The target is an SCP2 domain-containing protein from Actinomycetota.

Target sequence: MPYFEDIDVFYDLLVGVFDELMQDPAIRQKALDSSLLVQFVYREPEGEYWIDCRGDEVKVYPGGPPEEMTPDAVMTMELDTAHAFWCGQLNLLGALSSGEIEAEGSMPRLLKMLPVIKPAYAVYIKLLGEKGLEDLIIEEEED

Starting minibinder sequence: MSRRERRERRRFARFLRRARRRLARAFGLNPRVARRVAEAFAELLEEGYDEDEVYEMLEDALSPDFYEFIRSQ

Folding the sequences together gives this model.
């Protein structure tokens, strides 16, 4: 069974994550410094999520942007893989090596987003609890 | 960035490129991913990213053992 039967629940979680992260000026500036437009393509269920750091604000587009855009990088994965990633349980390079995550386009720009993504793990887990989804939390068994 | 700092970054970037086969074996990466990632981090260093920032990014992407491996070289 997939973690999410309704991808809108996952979209809402990520909207909440980025809303909270962008309140920290240092994190916000690191995202804007990347100047990245990244597309996440999900399978099972199908969907997409975009993060746009090119302007003077970070924007997110659950389900896709309002107009046609060309991304700098595309990350493709199963939705369950994306969930494990945001729970902080996925070694990114291992996932790329195994093919669990496929990455196309600008790898250097994608890597500039790592400092933004790391603080997101705790926020994502917090939001799972707040939304009554604590059963979906993937816990680290070793520290 | 000083001329000395640019030289040191290029030296580290060259090390990463040369070490990518050993990195792939040490961390279980396939060779194509190891090359692509090593080249991407080398490019960040050449653009002027601080070595500490690149190491922190690598820590998130690889195990802590990667820092010890690099420091041992």
């Amino acid at each position: 069974m997939p973690y999410f039967e309704d991808i809108d629940v996952f979209y809402d979680l990520l909207v909440g994550v980025f809303d909270e992260l962008m309140q920290d000026p240092a994190i916000r500036q690191k995202a804007l410094d990347s100047s990245l437009l990244v597309q996440f393509v999900y399978r099972e269920p199908e969907g997409e999520y975009w993060i746009d750091c090119r302007g003077d604000e970070v924007k997110v587009y659950p389900g896709g942007p309002p107009e046609e855009m060309t991304p700098d990088a595309v990350m493709t994965m199963e939705l369950d893989t994306a969930h494990a990633f945001w729970c902080g349980q996925l070694n990114l390079l291992g996932a790329l090596s195994s093919g669990e995550i496929e990455a196309e386009g600008s790898m250097p720009r994608l890597l500039k987003m790592l400092p933004v993504i790391k603080p997101a793990y705790a926020v994502y887990i917090k939001l799972l609890g707040e939304k009554g989804l604590e059963d979906l939390i993937i816990e680290e068994e070793e520290d | 960035m000083s001329r000395r700092e640019r030289r040191e970054r290029r030296r580290f970037a060259r090390f990463l490129r040369r070490a990518r086969r050993r990195l792939a074996r040490a961390f279980g990466l396939n060779p194509r991913v190891a090359r692509r990632v090593a080249e991407a981090f080398a490019e960040l260093l050449e653009e002027g990213y601080d070595e500490d920032e690149v190491y922190e990014m690598l820590e998130d992407a690889l195990s802590p053992d990667f820092y010890e491996f690099i420091r041992s070289q």

Every structure and effect on binding described here is computed rather than measured, so each is at best a reasonable guess.

What happens in trial 1 with a swap of A to L at position 40 of the binder? This alanine sits in helix 2, against the target's M107 and P108.

Prediction: Computed binding goes down, and the starting design remains the incumbent. The variant cannot be placed reliably on the target, so its contacts are unknown. Leucine may be too bulky for the space that alanine occupies.

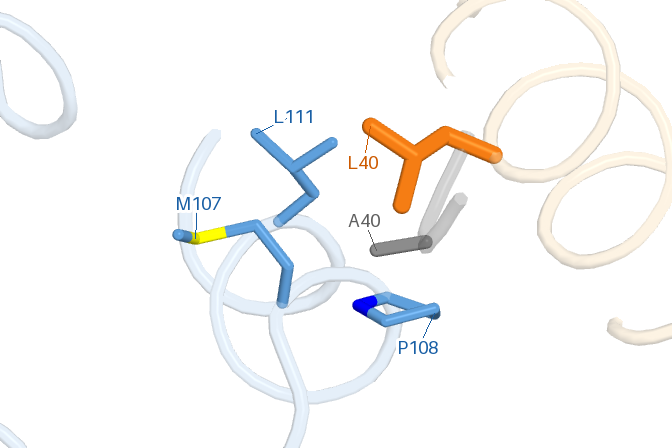
A to L at position 40, with the old side chain in gray, the new one in orange, and target residues M107, P108 and L111 in blue. In every panel, a dashed line is a polar contact in that particular model; some don't hold up in repeat predictions, and the text doesn't count them.

How does the binder fare in trial 2, with E to L at position 47 and D to E at position 60? E47, in helix 2, forms a salt bridge with the target's K112, and D60, in helix 3, forms one with its K118.

Prediction: The pair is inferior by the score, and no dependable bound arrangement emerges. Leucine cannot keep the charge pairing with K112, which is a plausible cost, but either swap could be responsible.

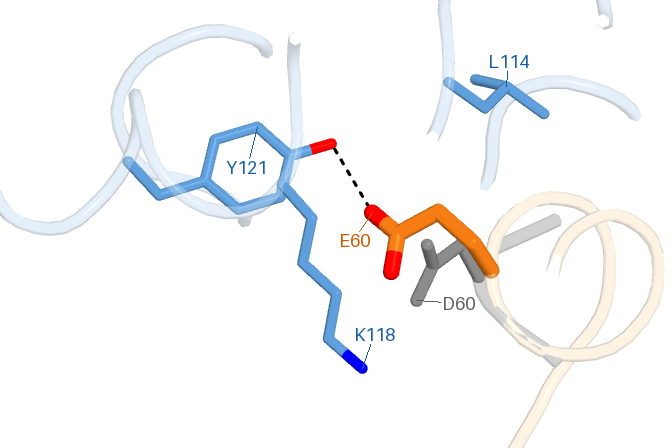
D to E at position 60, beside target residues L114, K118 and Y121.

Trial 3 puts two rings into helix 2: V to H at position 33 and L to F at position 44. What follows, given that V33 touches the target's L96 and S97, and L44 its P108 and K112?

Prediction: Predicted affinity falls, and the binder's placement becomes uncertain. Rigid rings may fit these spots less easily than aliphatic side chains, though the two effects cannot be separated.

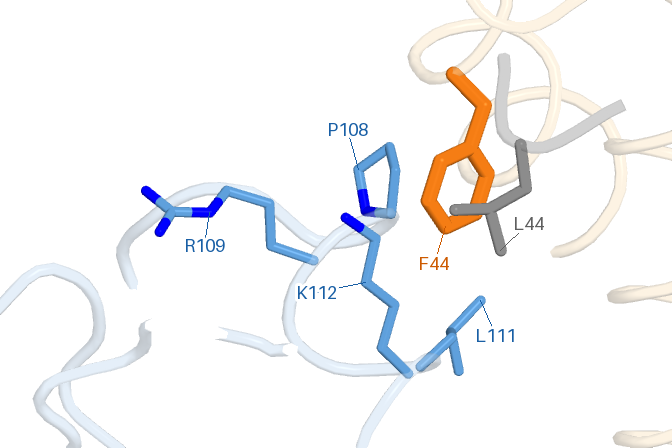
L to F at position 44, with target residues P108, R109, L111 and K112.

What does a charge reversal do in trial 4, E to R at position 43? The glutamate, in helix 2, rests on the target's P108 without forming a salt bridge.

Prediction: The variant comes out behind in the prediction, with no trustworthy picture of the complex. The target carries several lysines around this site, so added positive charge may be unwelcome.

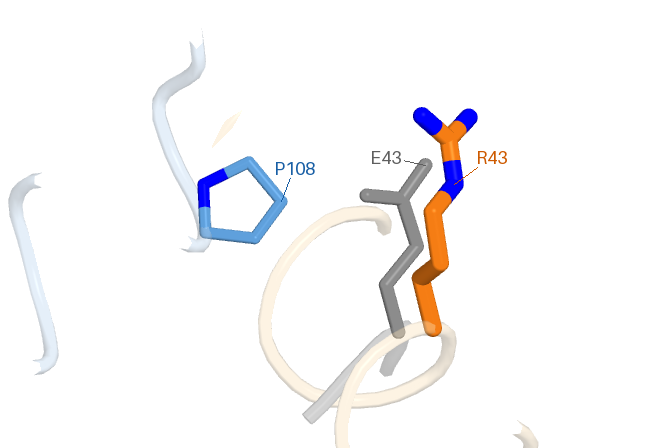
E to R at position 43, next to the target's P108.

Trial 5 moves to a binder loop, where L29 leans on the target's L93. What comes of L to H at position 29?

Prediction: Computed binding drops, leaving the starting design as the incumbent. The modelled complex is too uncertain to read, but the more polar histidine is probably a poorer partner for the target's leucine.

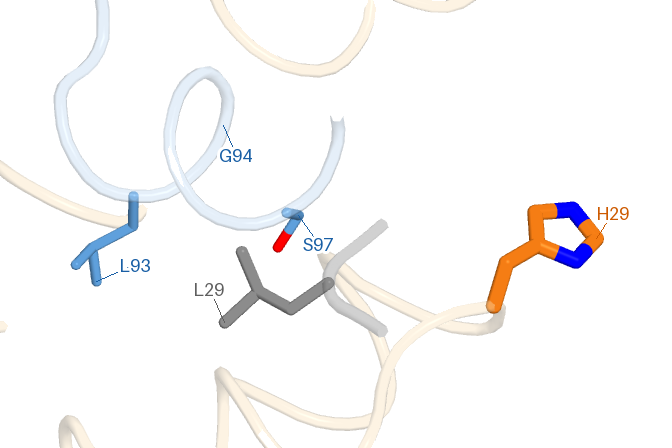
L to H at position 29, with the variant overlaid on the earlier design's pose near target residues L93, G94 and S97.

Do residues with no lasting target contact matter? Trial 6 changes two of them: L to A at position 58, in helix 3, and F to M at position 66, in helix 4.

Prediction: Predicted affinity rises, and this variant becomes the incumbent. M66 only grazes the target's N91 and L93. Elsewhere, the binder's A61 trades its packing on L93 for backbone hydrogen bonds with the target's L92 and L93. The binder's L29 reaches the target's S97, while its N30 loses a hydrogen bond to that serine's backbone. The smaller side chains may let the binder settle differently, though neither swap can take the credit alone.

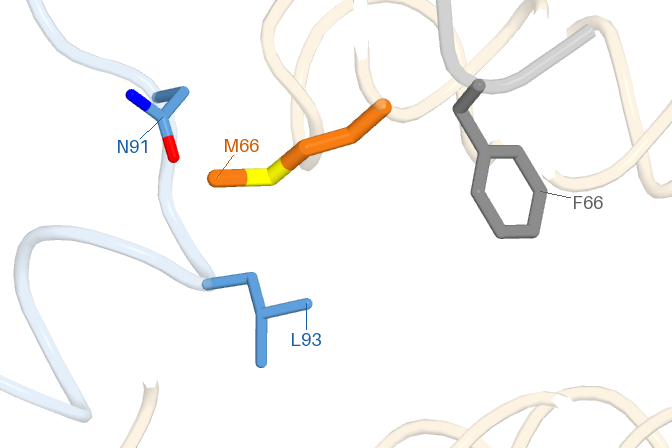
F to M at position 66, with the old binder overlaid on the new pose near target residues N91 and L93.

What if one alanine shrinks and another grows? Trial 7 makes A to G at position 40 and A to L at position 61. A40 touches the target's M107 and P108, while A61, in helix 3, rests on its L92 and has the backbone bonds just described.

Prediction: The pair is superior by the score, and both swaps join the incumbent. L61 nestles against the target's L92, L93 and L114, with a backbone hydrogen bond to N91. G40 just brushes the target's M107, P108 and L111. Fuller coverage of the leucine patch is a likely reason, although extra room at position 40 could also contribute.

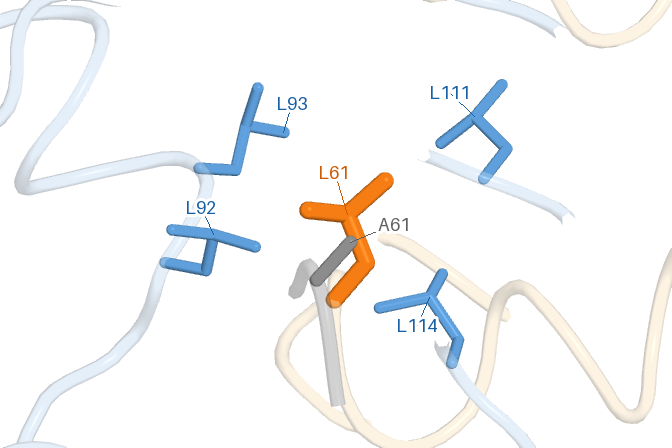
A to L at position 61, among target residues L92, L93, L111 and L114.

Trial 8 removes two negative charges, through E to L at position 43 and E to Q at position 47. With E43 on the target's P108 and E47 paired with its K112, which way does the result go?

Prediction: Computed binding goes down, and the incumbent stays. L43 still meets P108, but Q47 hardly reaches K112. The lost salt bridge is the visible suspect, though the charge at position 43 may matter too.

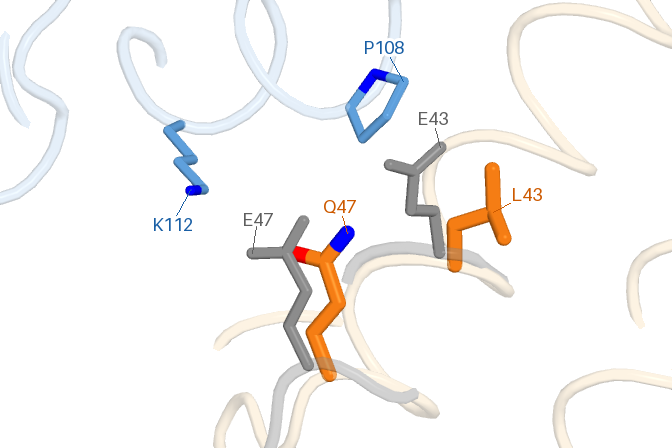
E to L at position 43 and E to Q at position 47, with target residues P108 and K112.

What is the effect of D to V at position 60 in trial 9? In the incumbent, this helix 3 aspartate lies against the target's K118 but no longer forms a salt bridge with it.

Prediction: Predicted affinity rises sharply, making this the new incumbent. V60 contacts the target's L114, I117 and K118. The binder's E56 gains a salt bridge with the target's K30 and a contact with P115, and its M57 reaches the target's L111, although its L61 loses the bond to N91. Valine probably suits this largely nonpolar surface, which includes the lysine's carbon chain, better than an unpaired charge does.

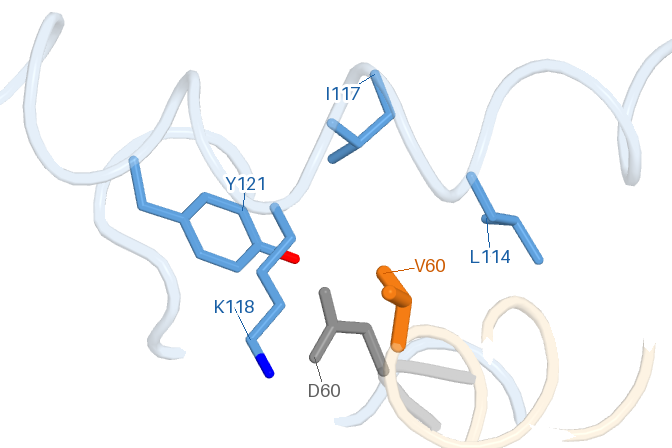
D to V at position 60, facing target residues L114, I117, K118 and Y121.

How does trial 10 turn out, with E to K at position 43 and L to F at position 62? E43 touches the target's P108, and L62, in the loop after helix 3, touches its L93.

Prediction: The variant comes out far behind in the prediction. Both new residues keep the old partners, so the contacts do not explain it. An unfavorable positive charge would agree with trial 4, but the larger ring may share the blame.

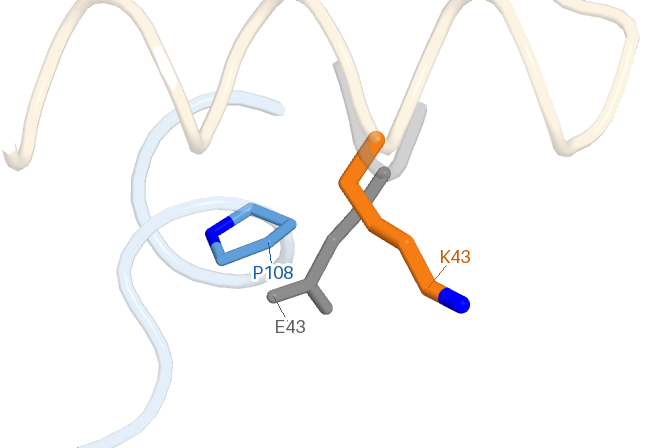
E to K at position 43, beside the target's P108.

Trial 11 combines E to A at position 8 with F to Y at position 41. E8, in helix 1, has no stable target contact, while F41, in helix 2, sits against the target's L111. What would you expect?

Prediction: Computed binding goes down steeply. A8 stays off the target and Y41 still meets L111, but the binder's M57 loses the target's L114. Tyrosine's hydroxyl may be awkward in nonpolar surroundings, though an effect from position 8 cannot be excluded.

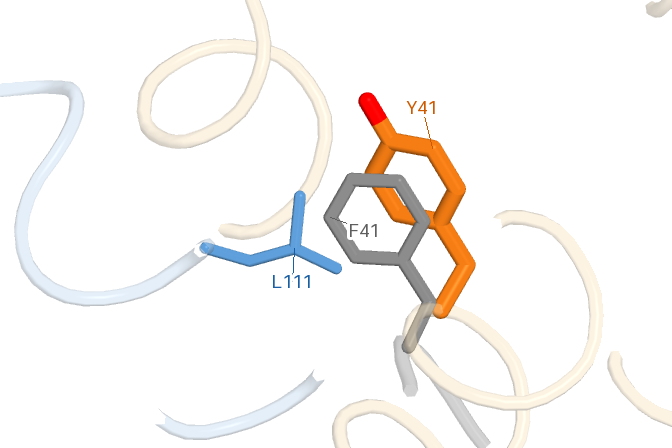
F to Y at position 41, with the target's L111.

What about E to Q at position 5 and S to D at position 63, in trial 12? E5, in helix 1, has no regular partner on the target, and the loop residue S63 touches the target's N91.

Prediction: Predicted affinity is about level, so the incumbent is kept. Q5 remains uninvolved, while D63 adds a hydrogen bond to N91. Such a bond may do little more than replace one with water.

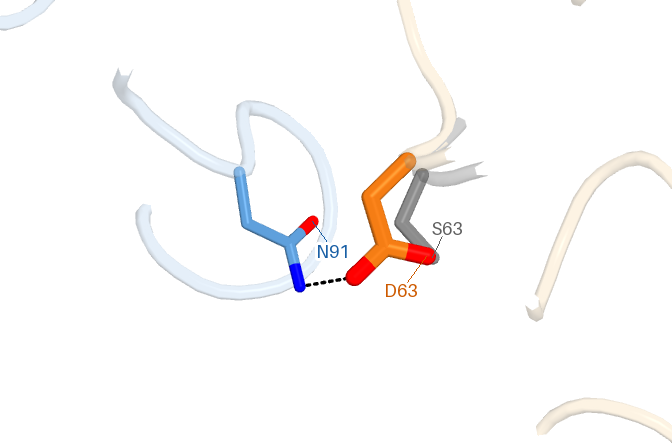
S to D at position 63, near the target's N91.

Where do R to P at position 3 and M to Q at position 66 lead in trial 13? R3, early in helix 1, makes no persistent target contact, whereas M66 now rests on the target's N91.

Prediction: The variant roughly ties by the score and is not adopted. Q66 exchanges packing for a hydrogen bond with N91, perhaps an even trade. P3 stays clear of the target, and proline is often tolerated in a helix's first turn.

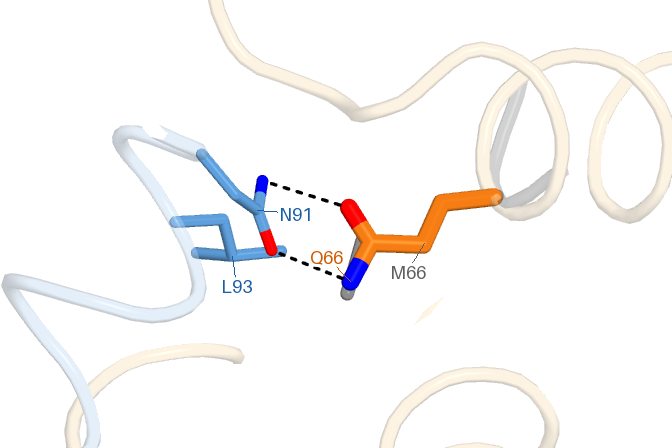
M to Q at position 66, alongside target residues N91 and L93.

Trial 14 makes a single swap, F to W at position 41. How does a larger ring do where phenylalanine meets the target's L111?

Prediction: Predicted affinity falls a long way. W41 keeps only a faint contact with L111, while the binder's V37, E59 and V60 gain packing on the target's L93, K118 and F85, respectively. Tryptophan probably fits poorly and shifts the binder, so these added contacts need not mean a closer fit.

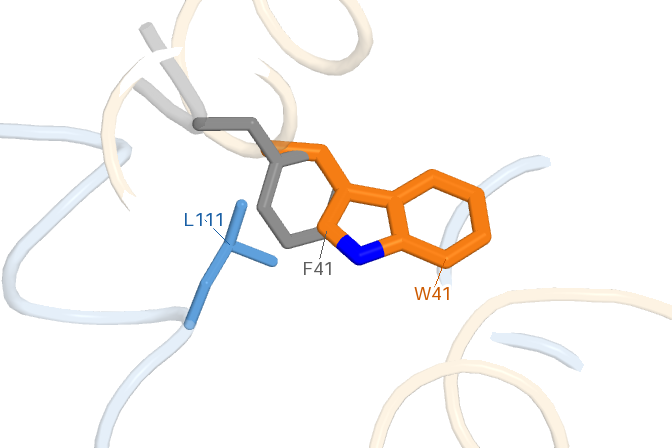
F to W at position 41, next to the target's L111.

What happens with R to G at position 9 in trial 15? This arginine belongs to helix 1 and has no sustained contact with the target.

Prediction: The variant is far inferior by the score. G9 does not engage the target either, so the contacts offer no explanation. Glycine within a helix tends to destabilize it, which may disturb the fold behind the interface.

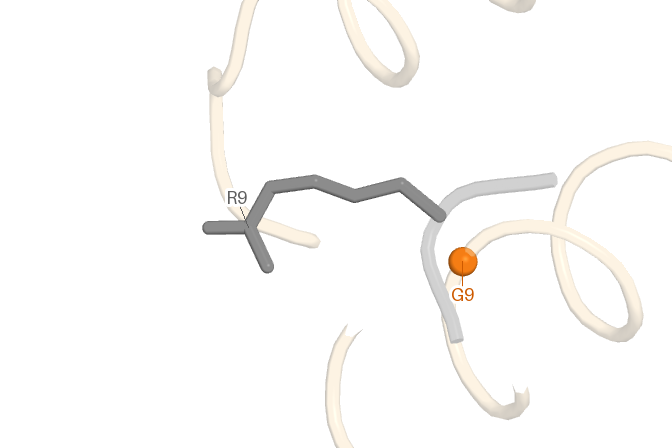
R to G at position 9, with no target residue near enough to be shown.

Does a hydroxyl matter in trial 16, Y to F at position 49? The tyrosine sits in the loop between helices 2 and 3, against the target's K112.

Prediction: Computed binding is essentially unchanged, and the incumbent stands. F49 also lies against K112, suggesting that the ring supplies the useful contact.

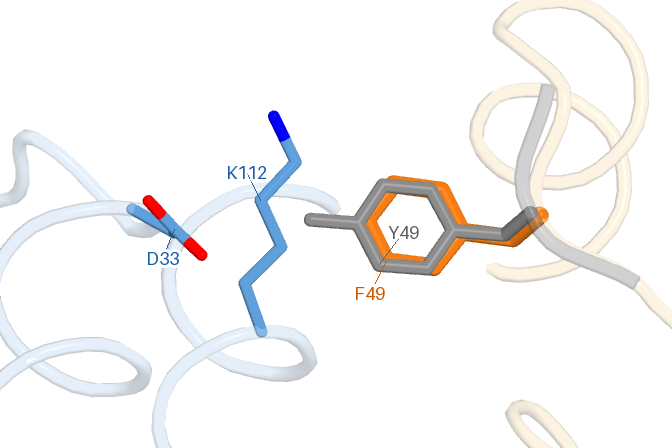
Y to F at position 49, with target residues D33 and K112.

Trial 17 enlarges two valines: V to M at position 37 and V to W at position 60. V37, in helix 2, touches the target's M107, and V60 its L114, I117 and K118. How does the added bulk play out?

Prediction: The pair lands far behind in the prediction. W60 keeps valine's partners, adds the target's F85, L92 and Y121, and hydrogen bonds to that tyrosine. M37 meets the target's L93 in place of M107. Meanwhile, the binder's L61 loses its backbone bond with L93, its L62 leaves L93, and its E56 leaves P115. Either larger residue may be displacing its neighbors.

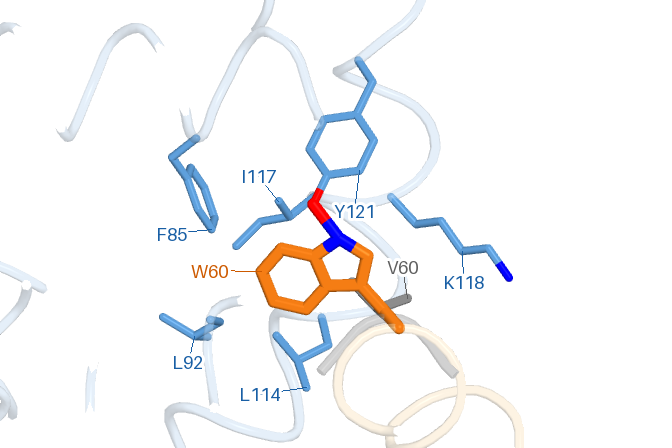
V to W at position 60, among target residues F85, L92, L114, I117, K118 and Y121.

What results from Y to R at position 49 and M to F at position 57 in trial 18? Y49 rests on the target's K112, and M57, in helix 3, spans its L111, L114 and P115.

Prediction: Computed binding drops heavily. R49 puts a positive charge close to K112, F57 lacks the L111 contact, and the binder's E56 loses P115. Charge repulsion and the ring's stiffer shape are both plausible causes.

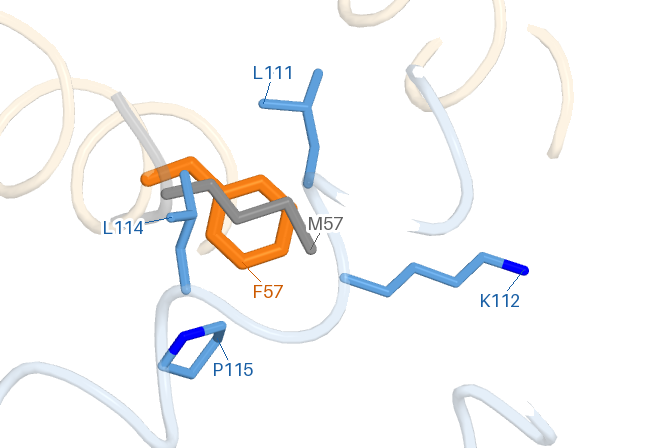
M to F at position 57, facing target residues L111, K112, L114 and P115.

How do aromatics compare with glutamates in trial 19, E to F at position 43 and E to W at position 59? E43 touches the target's P108, and E59, in helix 3, forms a salt bridge with its K118.

Prediction: Predicted affinity falls sharply, and the incumbent remains. F43 stays on P108 and W59 lies against K118, but that salt bridge is gone, and the binder's E56 loses the target's K30 and P115. Aromatic packing probably cannot replace the charge pairing, though neither swap is tested alone.

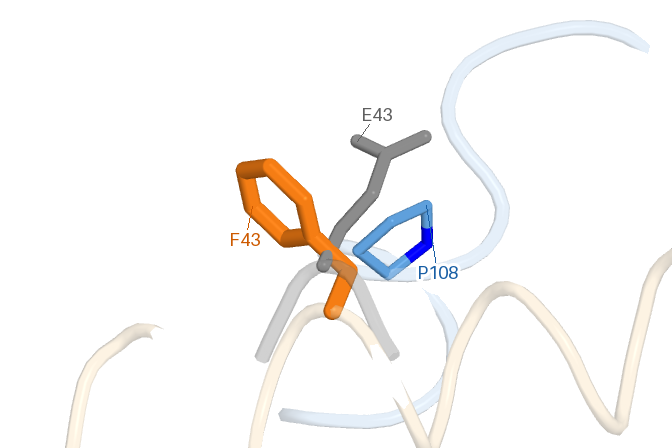
E to F at position 43, against the target's P108.

The best design overall is the variant from trial 9, which comes out far ahead of the start in the prediction. It carries A to G at position 40, L to A at position 58, D to V at position 60, A to L at position 61 and F to M at position 66.

Final sequence: MSRRERRERRRFARFLRRARRRLARAFGLNPRVARRVAEGFAELLEEGYDEDEVYEMAEVLLSPDMYEFIRSQ

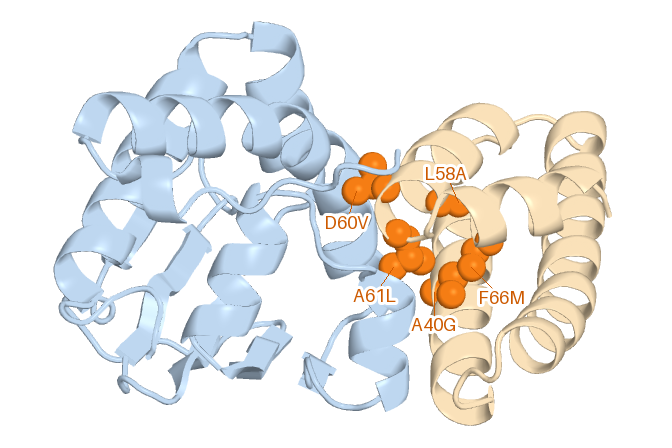
The whole final complex, with the target in pale blue, the binder in pale orange and the side chains that differ from the start as orange spheres.

Against this target, the predictions favor a nonpolar center of well-fitted side chains. The binder's F41, L44 and M57 gather around the target's L111, and its L29, L61 and L62 around the target's L93. The clearest single gain is a compact valine at binder position 60, facing the target's L114, I117 and K118. Position 40 appears to need a small residue, and position 49 accepts either tyrosine or phenylalanine.

Around that center, the predictions favor acidic residues. The binder's E47, E56 and E59 pair with the target's K112, K30 and K118, respectively, and every variant that replaces the binder's E43 falls behind. Extra hydrogen bonds to the target's N91 bring no evident gain. The predictions argue against leucine at position 40, histidine at 29, arginine at 43, tryptophan at 41 and glycine at 9. Paired swaps suggest, less firmly, also avoiding positive charge beside the target's K112 and large rings where aliphatic side chains already fit.